Engineer: The target is a DUF3572 domain-containing protein from an unclassified Hyphomicrobium, possibly just one domain of it: MCALKADRPKGLTREAAETIAIQAIGFLAEDPNRIGRFMALTGLEPDTLFAGAETAPVQVAVLDYLLSDESLLMVFSGHAALDPPAISAARALLDGAGHGGHD

The starting design is a 73-residue minibinder: PFSDKELMRELGESLMRLVKRLIKKAEEEEDGDEESPTIEILLEIALNFFERHSDYFPEDEWEFIKEYARKRA

Structure prediction before any mutation:
Amino acid sequence: MCALKADRPKGLTREAAETIAIQAIGFLAEDPNRIGRFMALTGLEPDTLFAGAETAPVQVAVLDYLLSDESLLMVFSGHAALDPPAISAARALLDGAGHGGHD
Amino acid sequence: PFSDKELMRELGESLMRLVKRLIKKAEEEEDGDEESPTIEILLEIALNFFERHSDYFPEDEWEFIKEYARKRA
Repeated sequence: MCALKADRPKGLTREAAETIAIQAIGFLAEDPNRIGRFMALTGLEPDTLFAGAETAPVQVAVLDYLLSDESLLMVFSGHAALDPPAISAARALLDGAGHGGHD
Repeated sequence: PFSDKELMRELGESLMRLVKRLIKKAEEEEDGDEESPTIEILLEIALNFFERHSDYFPEDEWEFIKEYARKRA
């Protein structure tokens, strides 16, 4: 990824970062154990998870969760055909834009 | 009582509501100001979710997603 040196490739746009986060939500939801642990750890409830799937707080939360669990991160990476650095970059972009940036 | 089924039912109902809202937006909307993820990503996720958990969801509840996705493909 050489987005800083040249025009940003599509993989680093905000849209692409949101897509990665939503794919991560869908990945976890395939397995009741995986999604259940995520919700228990984050405090998200079933009716707010998908309702907020397009929002930065939920998107950052799911990517943070994956990035803190190396084995799960590797499974998602292979499943989605993404590199862990791309997942980390997506999280940083979404967090930097909406994570209480004013304070 | 609080089984995988109850969890998946709650998630699926929330996912159905999201998909319905996005389908309505896609049918009414001219794409100009929107940068949210495409409905296509959510359709794939929804179809995979309901197929994997089909024991918990009568097919007629999520058939509308299958029909819409087929027509877009």

Where do they meet?

Analyst: On a largely helical site. The binder's first helix lies against the target's Pro32, Ile35, Met39, Pro46 and Phe50, and its second against Thr19, Ile22, Gly26, Ala29 and Glu30. All structures and binding outcomes here are computed, not measured.

Engineer: Each trial modifies the template, the best design so far. What does Ile45Val do in the second helix?

Analyst: Computed binding goes up, making this the template. Valine keeps isoleucine's contacts with the target's Ile22 and Gly26, and binder Ile41 now reaches Ile22 too. The shorter side chain may let the helices settle closer.

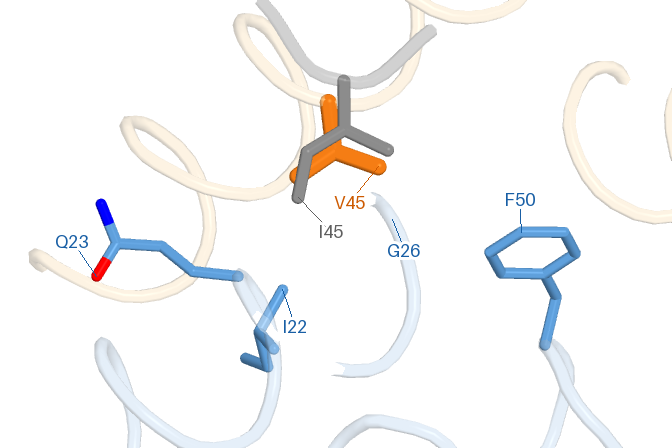
Ile45Val near target Ile22 and Gly26, with the old side chain gray, the new one orange and target residues blue. Only one of the repeated predictions is pictured each time, with dashes for its possible hydrogen bonds; the discussion ignores those that don't recur across predictions.

Engineer: And Leu7Phe, in the first helix?

Analyst: Predicted affinity is lower, so leucine stays. The ring keeps target Met39 but trades Pro46 for Ile35 and Gly36, while binder Phe2 and Asp4 lose their contacts with target prolines. Its bulk may unseat this end of the helix.

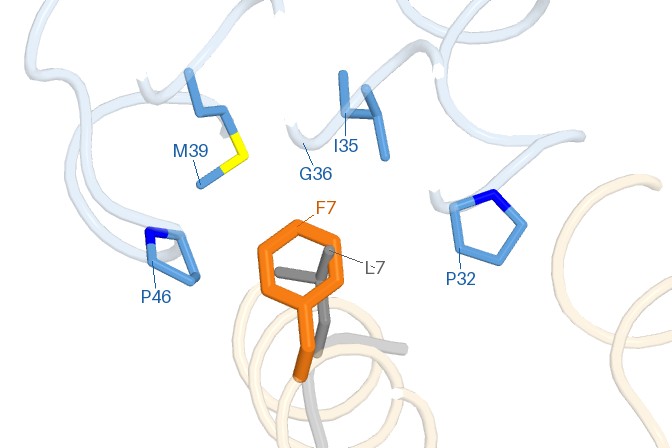
Leu7Phe with target Ile35, Gly36, Met39 and Pro46.

Engineer: What about Leu11Tyr with Val45Thr?

Analyst: Computed binding goes down sharply, and neither is kept. Leu11 sits among the target's Ile35, Pro46, Leu49 and Phe50. Tyrosine loses Pro46 and Leu49 and hydrogen-bonds to the Ala29 backbone, while Thr45 leaves target Ile22 as the binder shifts. Both put hydroxyls into nonpolar surroundings, so either could be responsible.

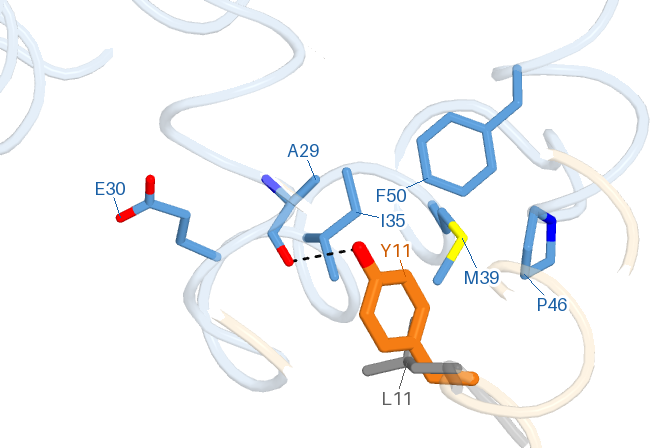
Leu11Tyr near target Ala29, Ile35 and Phe50, with the old binder overlaid on the new pose.

Engineer: Ile41Met and Arg52Lys, both in the second helix?

Analyst: Predicted affinity is about the same, and the template stands. Methionine covers the target's Thr19, Ile22 and Gln23 as isoleucine does, and lysine keeps a positive charge beside target Glu30.

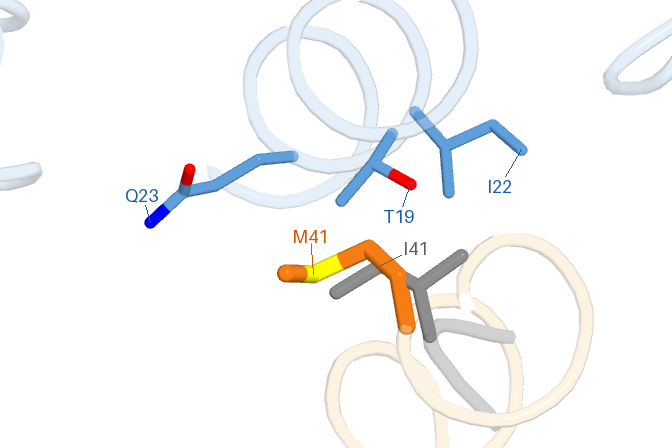
Ile41Met with target Thr19, Ile22 and Gln23.

Engineer: Suppose Phe2Glu accompanies Ile41Ala.

Analyst: Computed binding holds level, so neither is adopted. Position 2, in a loop, lets go of target Pro46, while alanine loses Gln23 but retains Thr19 and Ile22. Binder Arg21 gains a salt bridge to target Glu54, possibly offsetting those losses.

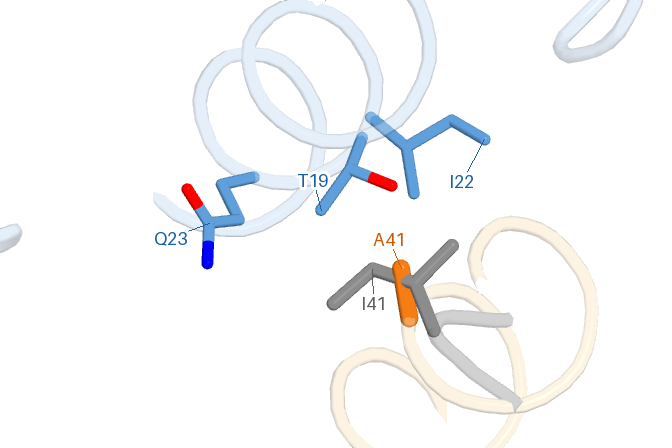
Ile41Ala with target Thr19, Ile22 and Gln23.

Engineer: How do Lys25Arg and Leu42Phe fare?

Analyst: Predicted affinity is higher, and both enter the template. Lys25, in the first helix, has no lasting target contact, whereas arginine forms a salt bridge with the target's loop residue Glu54, as does binder Arg21. In the second helix, Phe42 adds target Ala53 to leucine's contacts with Ile22 and Glu54. Charge pairing and broader packing could each contribute.

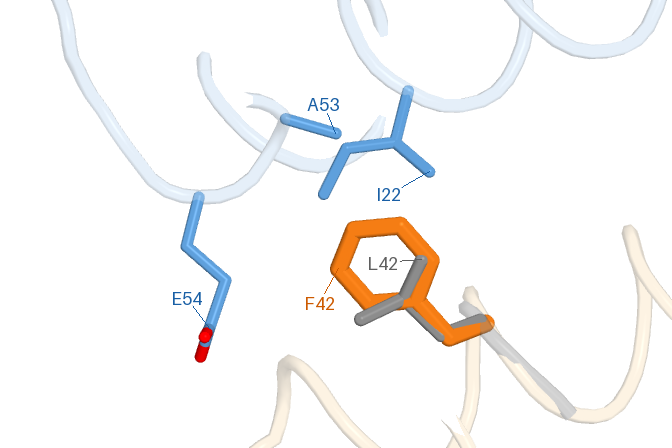
Leu42Phe with target Ile22, Ala53 and Glu54.

Engineer: What happens with Arg52Met?

Analyst: Computed binding hardly moves, and arginine remains. Methionine still rests against target Glu30 but cannot make arginine's hydrogen bond to its backbone, suggesting that bond and the charge matter little.

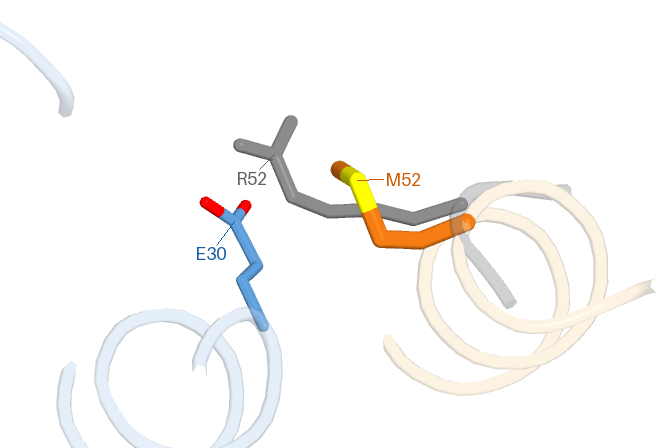
Arg52Met beside target Glu30.

Engineer: And Glu10Ala, back in the first helix?

Analyst: Predicted affinity is essentially unchanged, as is the template. Both residues touch target Pro46, so the contact probably needs only the base of the side chain.

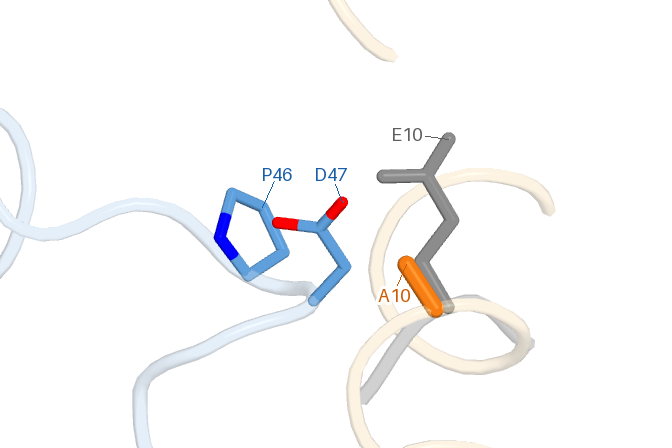
Glu10Ala near target Pro46 and Asp47.

Engineer: His53Phe, in the second helix?

Analyst: Computed binding stays about level, so histidine is retained. Phenylalanine keeps target Glu30 and adds Pro32, but gives up a hydrogen bond to the Ala29 backbone. Binder Asn48 also loses its bond to Glu30. The new packing may just balance those losses.

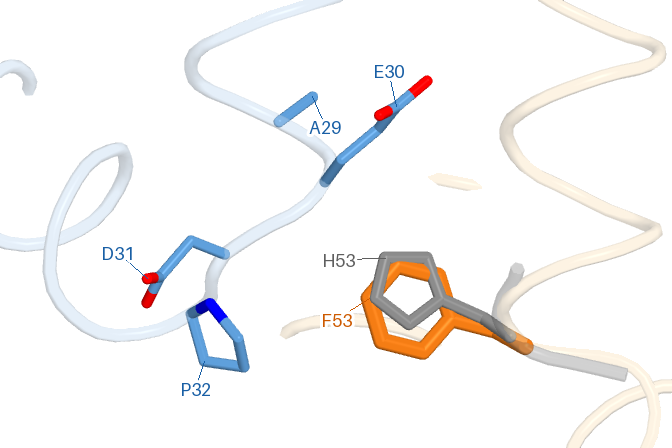
His53Phe with target Ala29, Glu30 and Pro32.

Engineer: What comes of Asp4Met with Thr38Phe?

Analyst: Predicted affinity is far lower, and both are dropped. The binder docks differently: position 4, in the first helix, moves from target Pro32 to Ile22 and Glu54. Position 38, in the second, goes from grazing Glu18 and Glu54 to lying on Pro32, Gly36 and Met39. The added hydrophobic surface may encourage this other arrangement, though neither replacement is isolated.

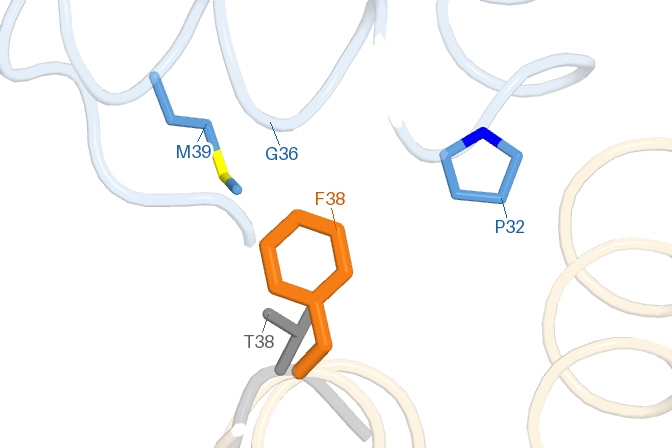
Thr38Phe with target Pro32, Gly36 and Met39, the old binder superimposed on the new pose.

Engineer: And Asp4Phe with Thr38Arg, at the same positions?

Analyst: There is little change in computed binding, and the template stands. Phe4 stays on target Pro32 and adds Asn33, so a hydrophobic residue there need not upset the docking. Arg38 leans on target Glu54 without forming a salt bridge.

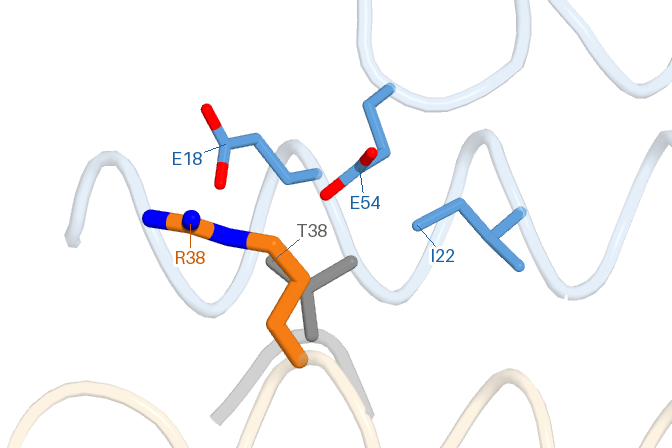
Thr38Arg near target Glu18, Ile22 and Glu54.

Engineer: What if Ser14Glu, Thr38Arg, Ile41Ala and His53Phe come together?

Analyst: Computed binding goes up, and all four join the template. In the first helix, Glu14 extends serine's contact with target Asp47 to Pro46 and Phe50, presumably through its longer carbon chain. Arg38 now forms salt bridges with target Glu18 and Glu54, Ala41 touches only Ile22, and Phe53 again exchanges its hydrogen bond for Pro32 packing. The latter three appear in earlier neutral trials, but Ser14Glu is never tested alone, so the gain belongs to the combination.

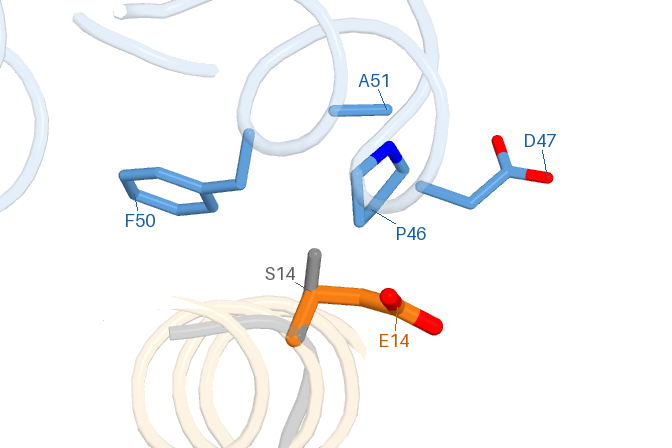
Ser14Glu with target Pro46, Asp47 and Phe50.

Engineer: What does Leu22Lys do in the first helix?

Analyst: Predicted affinity is lower, so leucine stays. Leucine only brushes target Glu54. Lysine makes a salt bridge to it, but binder Arg25 loses its own, so the new charge seems to displace a partner instead of adding one.

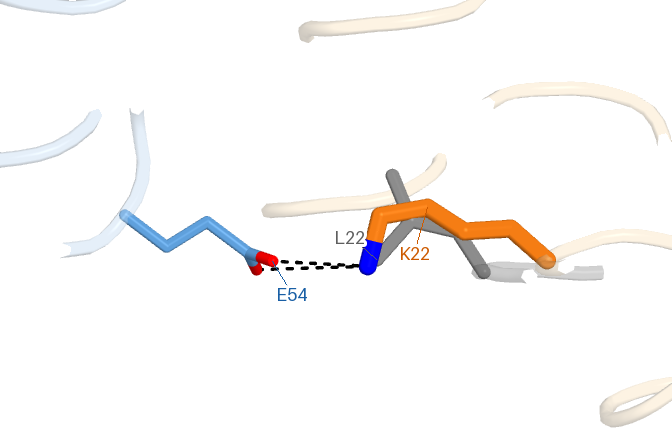
Leu22Lys beside target Glu54.

Engineer: Leu7Glu with Leu15Glu, on that same helix?

Analyst: Down goes computed binding, and both leucines remain. Glu7 loses target Met39, while the binder's new Glu15 still meets target Phe50, putting a charge against a nonpolar ring. The binder shifts, and its Leu11 loses target Ile35. Acidic residues likely suit this hydrophobic face poorly, though their separate effects are unknown.

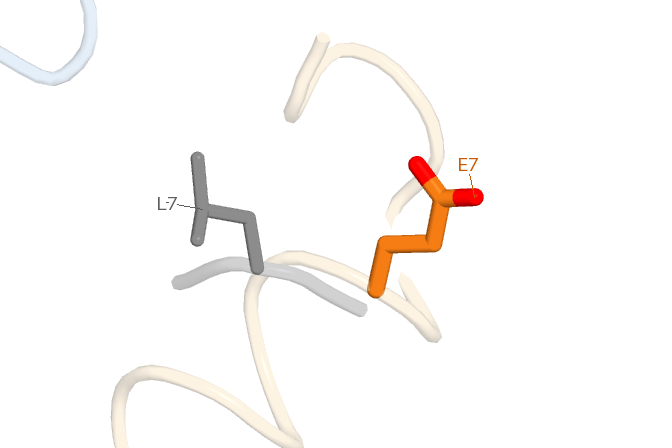
Leu7Glu, with the old binder overlaid on the new pose and no target residue near enough to draw.

Engineer: How about Asp4Ala with Trp62Val?

Analyst: Predicted affinity is lower, and neither is kept. Alanine touches target Pro32 as aspartate does, and position 62, in the third helix, has no persistent target contact either way. The contacts leave this unexplained, though tryptophan might support the binder's fold.

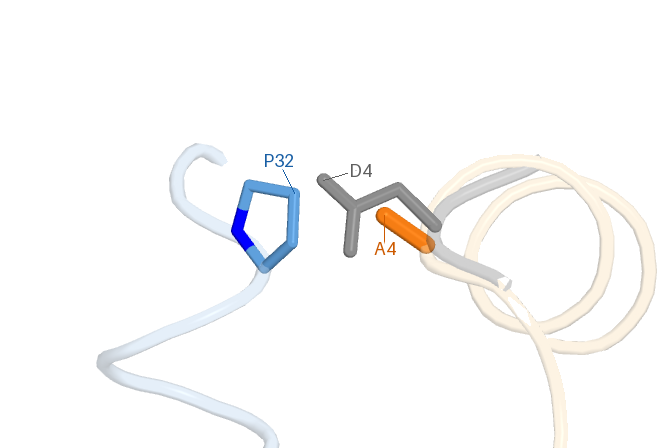
Asp4Ala beside target Pro32.

Engineer: And Glu10Phe with Val45Thr?

Analyst: Computed binding goes down, leaving the template as it is. Phe10 keeps target Pro46 and adds Asp47, but binder Glu14 loses Pro46. Thr45 only skims the target's Ile22, Gln23 and Gly26, where valine sits against Ile22 and Gly26. Both trials containing this threonine fare worse, hinting that polarity fits badly, but it never appears alone.

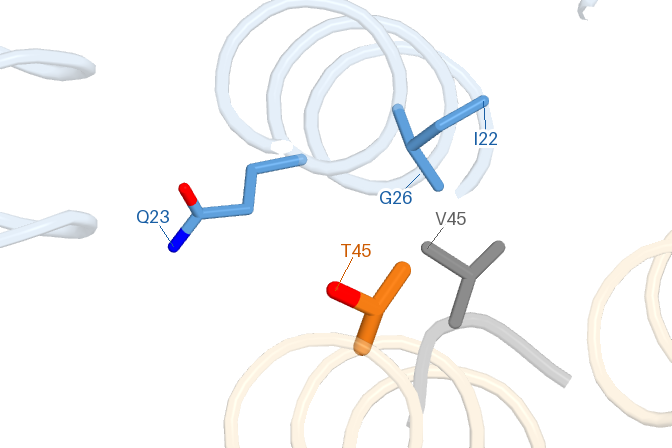
Val45Thr with target Ile22, Gln23 and Gly26.

Engineer: What about Asp4Ala with Pro58Lys?

Analyst: Predicted affinity is about the same, so neither is adopted. Ala4 again touches target Pro32, and loop position 58 has no stable target contact before or after. This points toward Trp62Val as the likelier cause of the earlier drop with Asp4Ala.

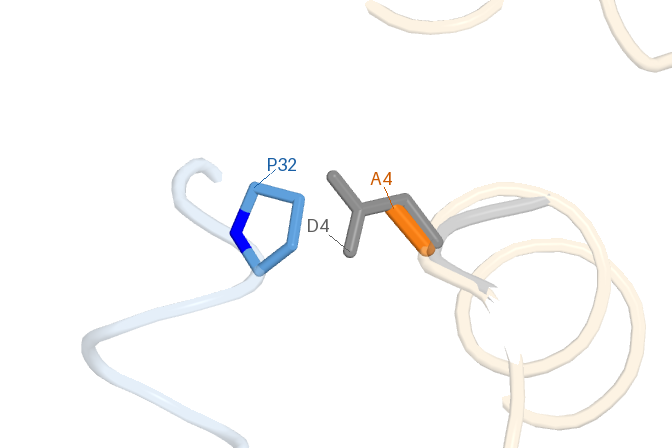
Asp4Ala next to target Pro32.

Engineer: Which design is best overall?

Analyst: The template carrying Ser14Glu, Lys25Arg, Thr38Arg, Ile41Ala, Leu42Phe, Ile45Val and His53Phe. Its predicted affinity is far higher than the starting design's, and its interface is modelled with confidence. Its sequence is: PFSDKELMRELGEELMRLVKRLIKRAEEEEDGDEESPRIEAFLEVALNFFERFSDYFPEDEWEFIKEYARKRA

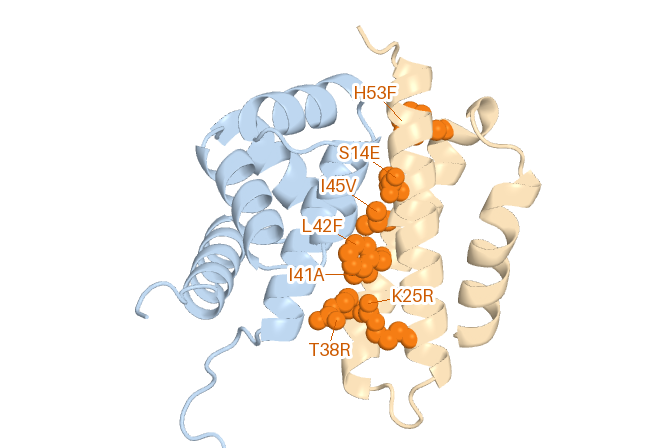
The final complex, target pale blue and binder pale orange, with side chains that differ from the start as orange spheres.

Engineer: So what does this target want from a binder?

Analyst: The predictions favor two helices presenting well-fitted nonpolar side chains. On the first, Leu7 meets target Met39, and Leu11, Leu15 and Leu18 gather around target Phe50, with Glu14 alongside. On the second, compact Val45 fits over target Ile22 and Gly26, while Phe42 spans Ile22, Ala53 and Glu54. They also favor designs with Arg25 and Arg38 pairing with target Glu54, the latter reaching Glu18 too. Binder positions 41, 52 and 53 appear tolerant, and position 10 accepts alanine.

They disfavor a ring at binder position 7 and a lysine at 22 competing for target Glu54. On evidence from paired replacements only, they also argue against acids at binder positions 7 and 15, tyrosine at 11, threonine at 45, phenylalanine at 38 and shrinking Trp62.